# Shaping a nanobody against a Streptomyces I36 protein

The target is a protein of peptidase inhibitor family I36 from an unclassified Streptomyces.

Target sequence: MSGCGPGAPTSDDYECSDEYVCLYGGHAGRGATFSTHDAVSGLRAVGFDDRARSAFNSTSEDRCLYQNENFGGEWRLVEPGETGDLTGESDRAVSSLRPEPEGGR

The binder is a 123-residue nanobody, numbered sequentially rather than by an antibody scheme.

Starting sequence: QVQLQESGGGLVQAGGSLRVSCAASGRGSSSYNIAWFRQAPGKEREFLAAMFWNGNMLYGDSVRGRFTISRDYAKNSVDLQLDGLRPEDTAVYYCAAFKGTPDVEDPRYMDYWGQGTQVTVSS

Predicted structure:
């Protein structure tokens, strides 16, 4: 390991098609990846319900990630260009997502 | 009835690239999602990636970063670009069509299968 201690820490691995929101099944952009450019009212239908542990919003608009299907429950905003782990109650708890609606929810 | 035809398989040197294509035809075929799987000798069929009818995409963990799924509107196909190929990528690559499913990565829930195209990677 050039210049590093034992075993590299997790490195970021965020890859996301331009103008998509990507949800990752692991931390730091790792694992299985679901990508969408539109609203998704139910991640169960695509096999990704409650699987996301990190996200990358590669779109130009704010995106809201919701705890329940049909944009319900607690939610978190992911800004354009933002990458990062979903923490706390957002970790492995996302069931729907959409562009931020007018009024911020 | 949906019919799926894979093409683009072949023999390639390690480190090389190959593009496999899945053409769907038949009544209602445009409303189906398309998944790519592969099966190496002695192994179970493994999910690689899916292209949903609305442009959403799902990648399995094992091939993320090396394989890219896309829709080719000129050929009316769902393609899988295979980059950085290694001998362990040698397998029959299958496309499959599906609609709603409790598990996109489970081959038992696919509605239709193609016949497969062989990809062989030599060292």
């Amino acid at each position: 390991m050039s210049g590093c201690g034992p075993g590299a820490p997790t490195s970021d691995d965020y890859e996301c098609s331009d103008e998509y929101v990507c949800l990752y099944g692991g931390h730091a952009g790792r694992g299985a990846t679901f990508s969408t450019h539109d609203a998704v009212s139910g991640l169960r239908a695509v096999g990704f319900d409650d699987r996301a542990r990190s996200a990358f919003n590669s779109t130009s608009e704010d995106r809201c990630l919701y705890q329940n299907e049909n944009f319900g429950g607690e939610w978190r905003l992911v800004e354009p260009g933002e990458t990062g782990d979903l923490t706390g109650e957002s970790d492995r708890a996302v069931s729907s997502l959409r562009p931020e609606p007018e009024g911020g929810r | 009835q949906v019919q799926l035809q894979e093409s683009g398989g072949g023999l390639v040197q390690a480190g090389g690239s190959l593009r496999v294509s899945c053409a769907a035809s038949g009544r209602g075929s445009s409303s189906y999602n398309i998944a790519w799987f592969r099966q190496a000798p002695g192994k179970e069929r493994e999910f690689l990636a899916a292209m949903f009818w609305n442009g959403n995409m799902l990648y399995g963990d094992s091939v993320r970063g090396r394989f890219t799924i896309s829709r080719d509107y000129a050929k009316n196909s769902v393609d899988l670009q295979l980059d950085g190929l290694r001998p362990e990528d040698t397998a029959v690559y299958y496309c499959a069509a599906f609609k709603g499913t409790p598990d996109v990565e489970d081959p038992r829930y696919m509605d239709y299968w193609g016949q497969g195209t062989q990809v062989t990677v030599s060292s």

The target's site includes a strand running from Thr33 to Thr36, a helical stretch bearing Val46, and loops presenting Tyr20, Phe48 and Arg51. The binder's CDR2 loop lies along the strand, its framework residues Asp61 and Arg64 meet the surface nearby, and its CDR3 loop reaches target Val46 and Arg51.

All structures and binding changes here are computed, not measured. Each trial makes substitutions in the parent, meaning the best design so far.

## The CDR2 strand pairing and the CDR3 contacts

Problem 1. Tell me whether L58I+Y59F affects how the binder binds the target.

Solution. It seems to: predicted binding weakens. In the parent, CDR2 Leu58 rests against target Phe34 and Phe48, while Tyr59 shares a backbone hydrogen bond with target Thr33. The variant cannot be placed reliably. Isoleucine branches closer to the backbone and may fit those rings less well, but either substitution could be responsible.

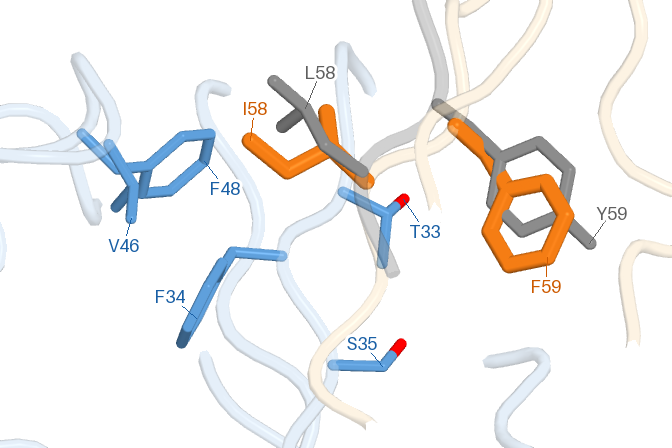
L58I+Y59F near target Thr33, Phe34 and Phe48, with old side chains gray, new ones orange and target residues blue. These views use one predicted model apiece and draw its polar contacts as dashes; the description keeps to bonds found in a majority of the models.

Problem 2. Were the binder to carry M57E+V104I, how would it fare relative to the parent?

Solution. Likely worse, by prediction. CDR2 Met57 lies against target Tyr20 and Ser35 and pairs with the Ser35 backbone, while CDR3 Val104 touches target Val46. The variant's position is uncertain. Putting a charge where methionine covers an aromatic ring is one plausible cost.

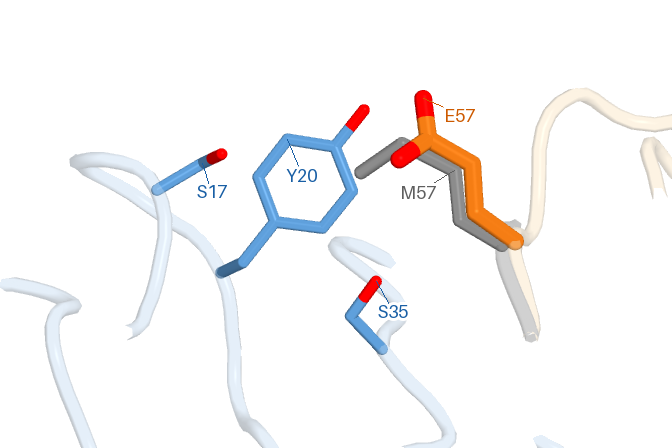
M57E beside target Ser17, Tyr20 and Ser35.

Problem 3. Could M57Y+T101W give the binder a tighter hold?

Solution. No, a looser hold is predicted. A rigid ring replaces flexible Met57 beside target Tyr20, and a larger one replaces CDR3 Thr101, which only grazes target Arg44 and Ala45. Crowding is possible at either spot, though there is no dependable model of the complex to confirm it.

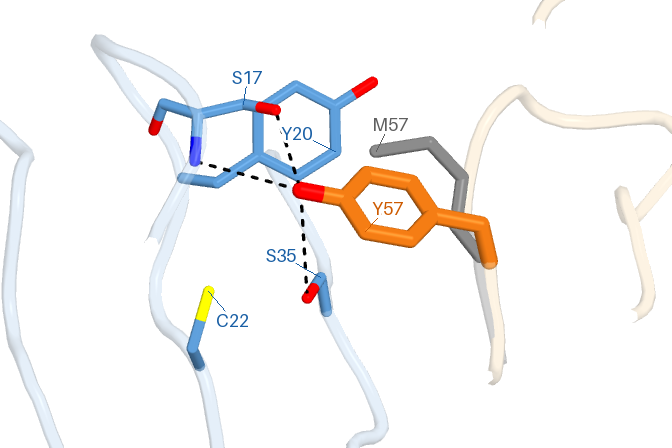
M57Y beside target Tyr20, Cys22 and Ser35.

Problem 4. In what direction, if any, would V104A+E105D move binding?

Solution. In neither: predicted binding stays about level, and the parent stands. Shortening these CDR3 side chains removes Val104's contact with target Val46 and Glu105's salt bridge to target Arg51. Those interactions apparently add little, the salt bridge perhaps because water competes well for charged groups.

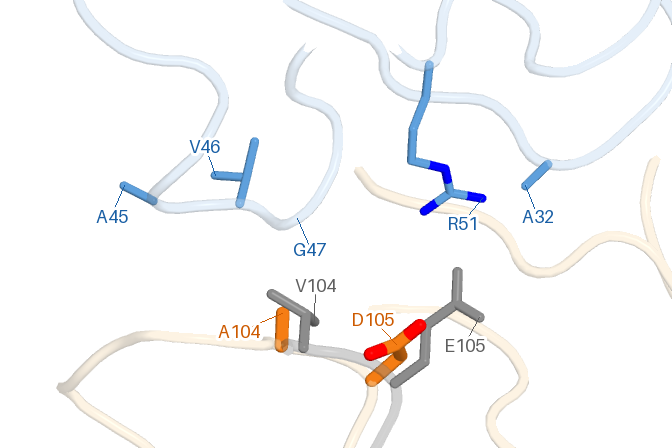
V104A+E105D near target Val46 and Arg51.

## The periphery and the surface around target Val46

Problem 5. Would you keep the S29A+W53Y variant or drop it?

Solution. Keep it; predicted binding improves, and it becomes the parent. Neither position 29 in CDR1 nor position 53 in CDR2 touches the target consistently, before or after, so the contacts do not explain the gain.

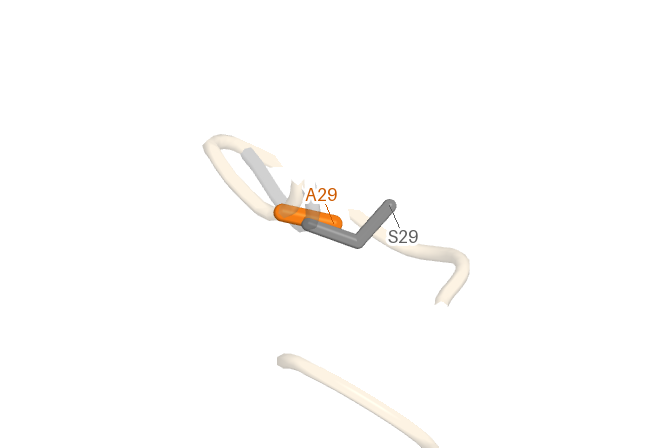
S29A, with no target residue near enough to draw.

Problem 6. Is F52M+P102Y an upgrade?

Solution. No, a predicted downgrade. Methionine at CDR2 position 52 still meets target Val46, as phenylalanine does. In CDR3, Pro102 brushes target Arg44, and tyrosine adds only glancing contact with Ala45 and Gly47. Binder Thr101 also settles against Ala45. With no contact lost, the cost might lie in giving up a flat ring or proline's rigidity.

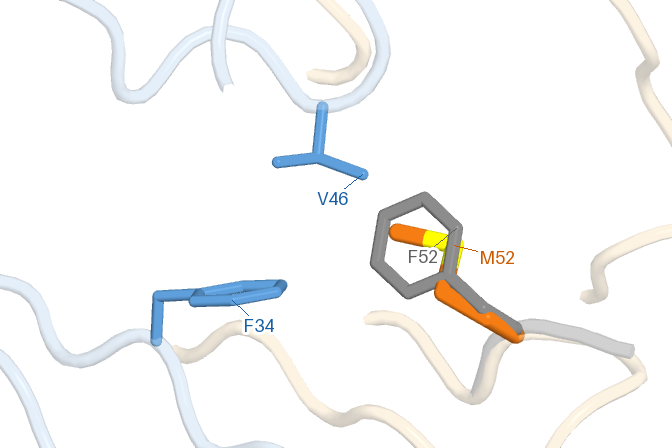
F52M beside target Phe34 and Val46.

Problem 7. Tell me whether F52G+L58Y affects binding.

Solution. It seems to: modelled binding weakens. Glycine gives up the contact with target Val46, and binder Val104 loses it too. Tyr58 keeps target Phe34 and Phe48, reaches Ala32 and hydrogen-bonds to Arg51, while binder Thr101 meets Val46 and pairs with the target's Gly47 backbone. These additions may not repay the loss of a large hydrophobic side chain.

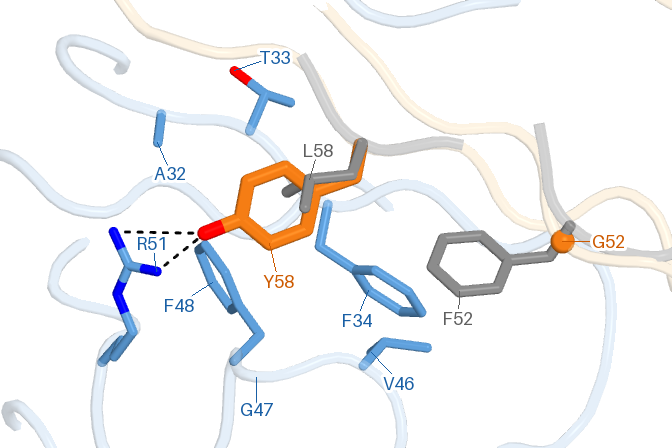
F52G+L58Y among target Ala32, Phe34, Val46, Phe48 and Arg51.

Problem 8. Were the binder to carry F52W+N56L, how would it fare?

Solution. Likely far worse than the parent, the model says. CDR2 Asn56 sits against target Phe34 and Thr36 and hydrogen-bonds to Thr36. Leucine's side chain cannot make that bond, and tryptophan may be too bulky beside target Val46. Both explanations are tentative, since no trustworthy bound arrangement emerges.

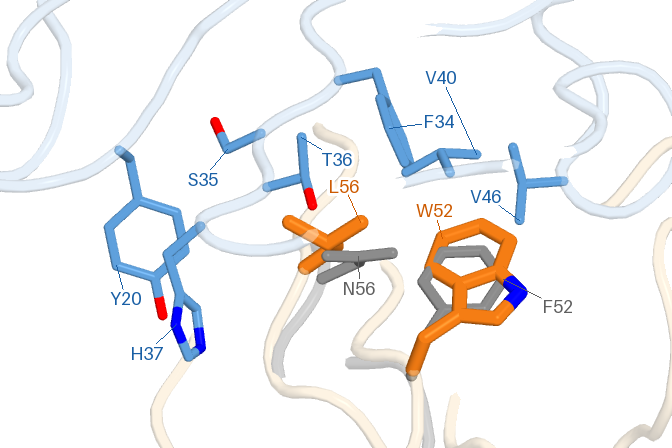
F52W+N56L laid onto the parent's pose, near target Phe34, Thr36 and Val46.

Problem 9. Could F52L tighten the binder's hold?

Solution. No, the computed hold is looser. Leucine still touches target Val46, but binder Val104 no longer does, and binder Gly55 loses its hydrogen bond to target Tyr20. New bonds to the target backbone, from Asp61 to Gly31 and from Thr101 to Ala45 and Gly47, do not compensate. This lone substitution suggests that phenylalanine's shape matters beyond its hydrophobicity.

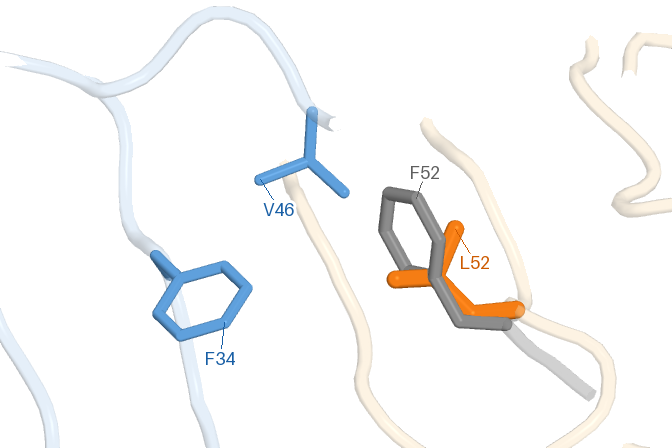
F52L beside target Phe34 and Val46.

## CDR2 along the target strand

Problem 10. Which way, if any, would N56D+L58I move binding?

Solution. Downward, in the prediction. Asp56 preserves asparagine's contacts with target Phe34 and Thr36, hydrogen bond included. Ile58 keeps target Phe34 but trades Phe48 for Val46, which binder Val104 stops touching. Either the lost aromatic contact or the new charge could be the cost.

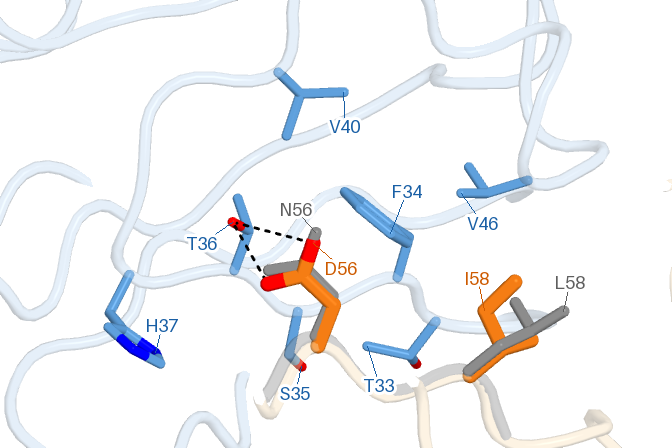
N56D+L58I near target Phe34, Thr36 and Val46.

Problem 11. Would you keep the M57N variant or drop it?

Solution. Drop it; predicted binding suffers. Asn57 retains the backbone pairing with target Ser35 and adds a hydrogen bond to that residue, but loses methionine's packing against Tyr20 and Ser35. Nonpolar coverage seems more valuable here than an extra polar bond.

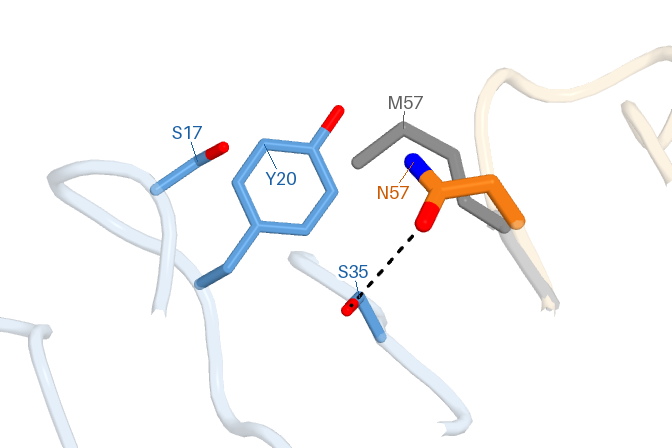
M57N beside target Tyr20 and Ser35.

Problem 12. Is Y59A an upgrade?

Solution. Yes, a predicted upgrade, and the new parent. By this stage Tyr59 both leans on target Thr33 and bonds to its backbone, and alanine keeps only the backbone bond. The ring appears dispensable. Removing it may let the strands pair more comfortably, although no new contact shows this.

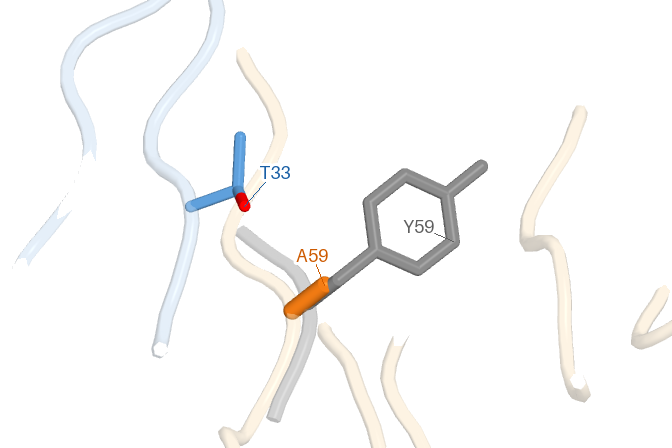
Y59A beside target Thr33.

## CDR3 and CDR2 around the target helix

Problem 13. Tell me whether G100A+M110K affects binding.

Solution. It seems to: predicted binding improves greatly, and both CDR3 substitutions pass into the parent. Unlike glycine, Ala100 lightly touches target Ala45, and neighbouring Thr101 gains a backbone hydrogen bond with that residue. Position 110 makes no lasting target contact in either form. Alanine may steady the loop in a shape suited to pairing, but its share of the gain cannot be separated from lysine's.

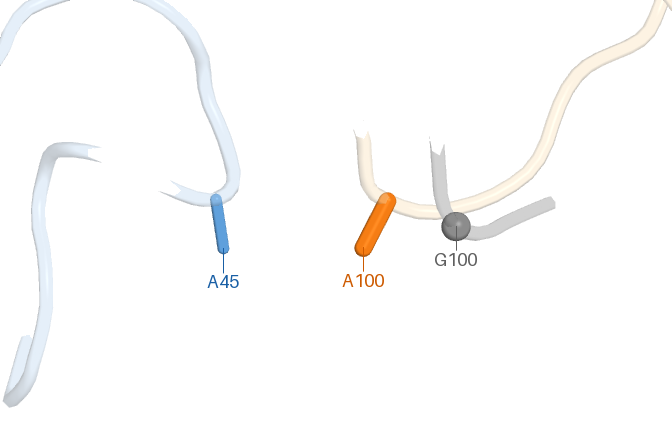
G100A beside target Ala45.

Problem 14. Were the binder to carry L58Q+T101N, how would it compare with the parent?

Solution. It is expected to fare far worse. Asn101 maintains the backbone bond to target Ala45, but Gln58 merely skims target Phe34, Phe48 and their neighbours, where leucine packs against both rings. A polar amide on this aromatic patch is the likelier cause.

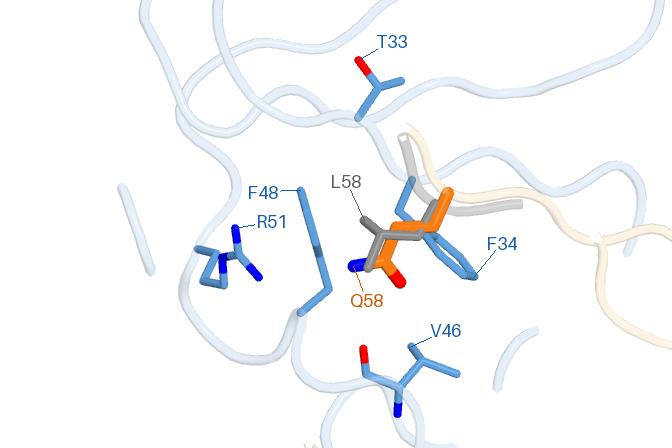
L58Q among target Thr33, Phe34, Val46, Phe48 and Arg51.

Problem 15. Could F52T give a tighter hold on the target?

Solution. No, the modelled hold loosens. Threonine scarcely reaches target Val46. Binder Leu58 and Thr101 pick up contact with that valine as Val104 loses it, but the rearrangement seems a poor replacement for the phenyl ring.

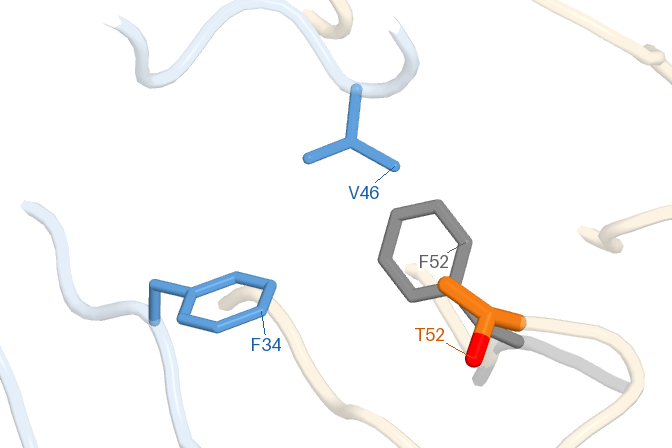
F52T beside target Phe34 and Val46.

Problem 16. In what direction, if any, would N56H move binding?

Solution. Predicted binding stays roughly put, so the parent keeps Asn56. Histidine preserves the packing against target Phe34 and Thr36 and the bond to Thr36. It also reaches target Val40, while binder Gly55 loses its bond to target Tyr20. The gain and loss may cancel.

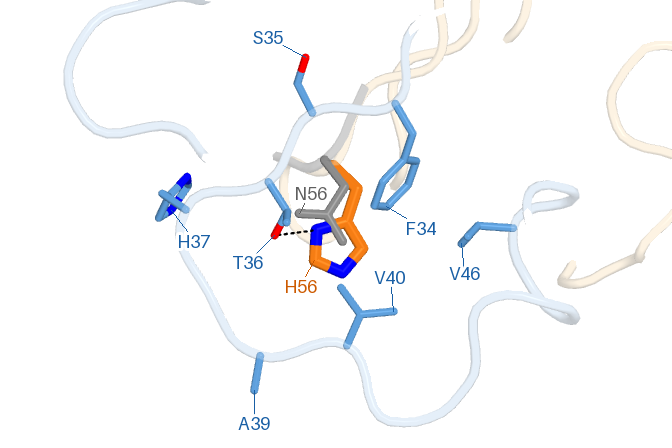
N56H near target Phe34, Thr36 and Val40.

Problem 17. Would you keep the L58Y+T101L variant or drop it?

Solution. Drop it; computed binding suffers. Tyr58 holds on to target Phe48 and gains Ala32 and a hydrogen bond to Arg51, but leaves Phe34. Binder Glu105 loses its salt bridge to Arg51, and Leu101 loses the backbone bond to target Ala45. Either substitution could account for the decline.

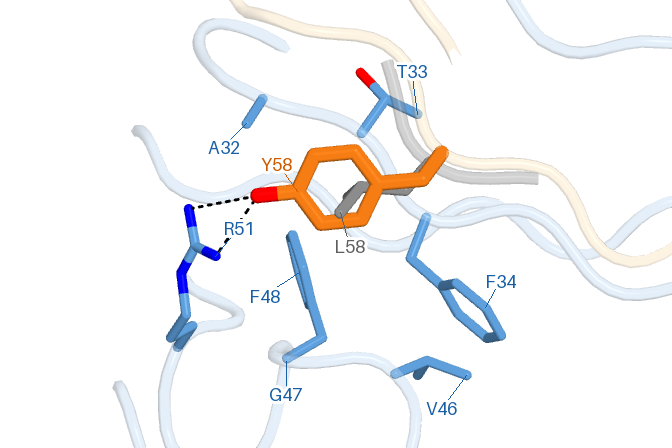
L58Y among target Ala32, Phe34, Phe48 and Arg51.

## The whole interface

The best design comes from trial 13 and carries S29A+W53Y+Y59A+G100A+M110K. It is predicted to bind far better than the starting nanobody, and its interface is modelled with confidence.

Final sequence: QVQLQESGGGLVQAGGSLRVSCAASGRGASSYNIAWFRQAPGKEREFLAAMFYNGNMLAGDSVRGRFTISRDYAKNSVDLQLDGLRPEDTAVYYCAAFKATPDVEDPRYKDYWGQGTQVTVSS

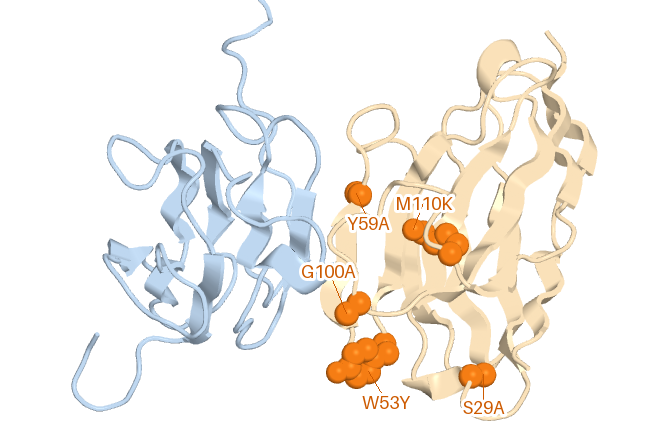
The final complex, with the target pale blue, the binder pale orange and side chains that differ from the start as orange spheres.

The predictions favor a binder whose CDR2 pairs with the target strand, through the backbone at positions 57 and 59, and covers the hydrophobic surface around it. That means phenylalanine at 52 against target Val46, methionine at 57 against target Tyr20, and leucine at 58 against target Phe34 and Phe48. Single substitutions argue against leucine or threonine at 52 and asparagine at 57. Every variant that replaces Leu58 also does worse, though always with a second substitution present.

At binder position 56, asparagine and histidine serve about equally, suggesting a preference for an uncharged hydrogen-bonding partner for target Thr36. At 59, small alanine is favored over tyrosine. Framework Arg64 bonds to target Thr33 and nearby loop backbone, but its importance is untested.

In CDR3, the predictions favor Ala100 together with Lys110, with the Thr101 backbone bonded to target Ala45. The side chains at 104 and 105 seem less important, at least in the starting design. Away from direct contact, Ala29 and Tyr53 are favored as a pair. The trade to avoid is giving up well-fitted hydrophobic packing in CDR2 for added bulk, charge or extra hydrogen bonds.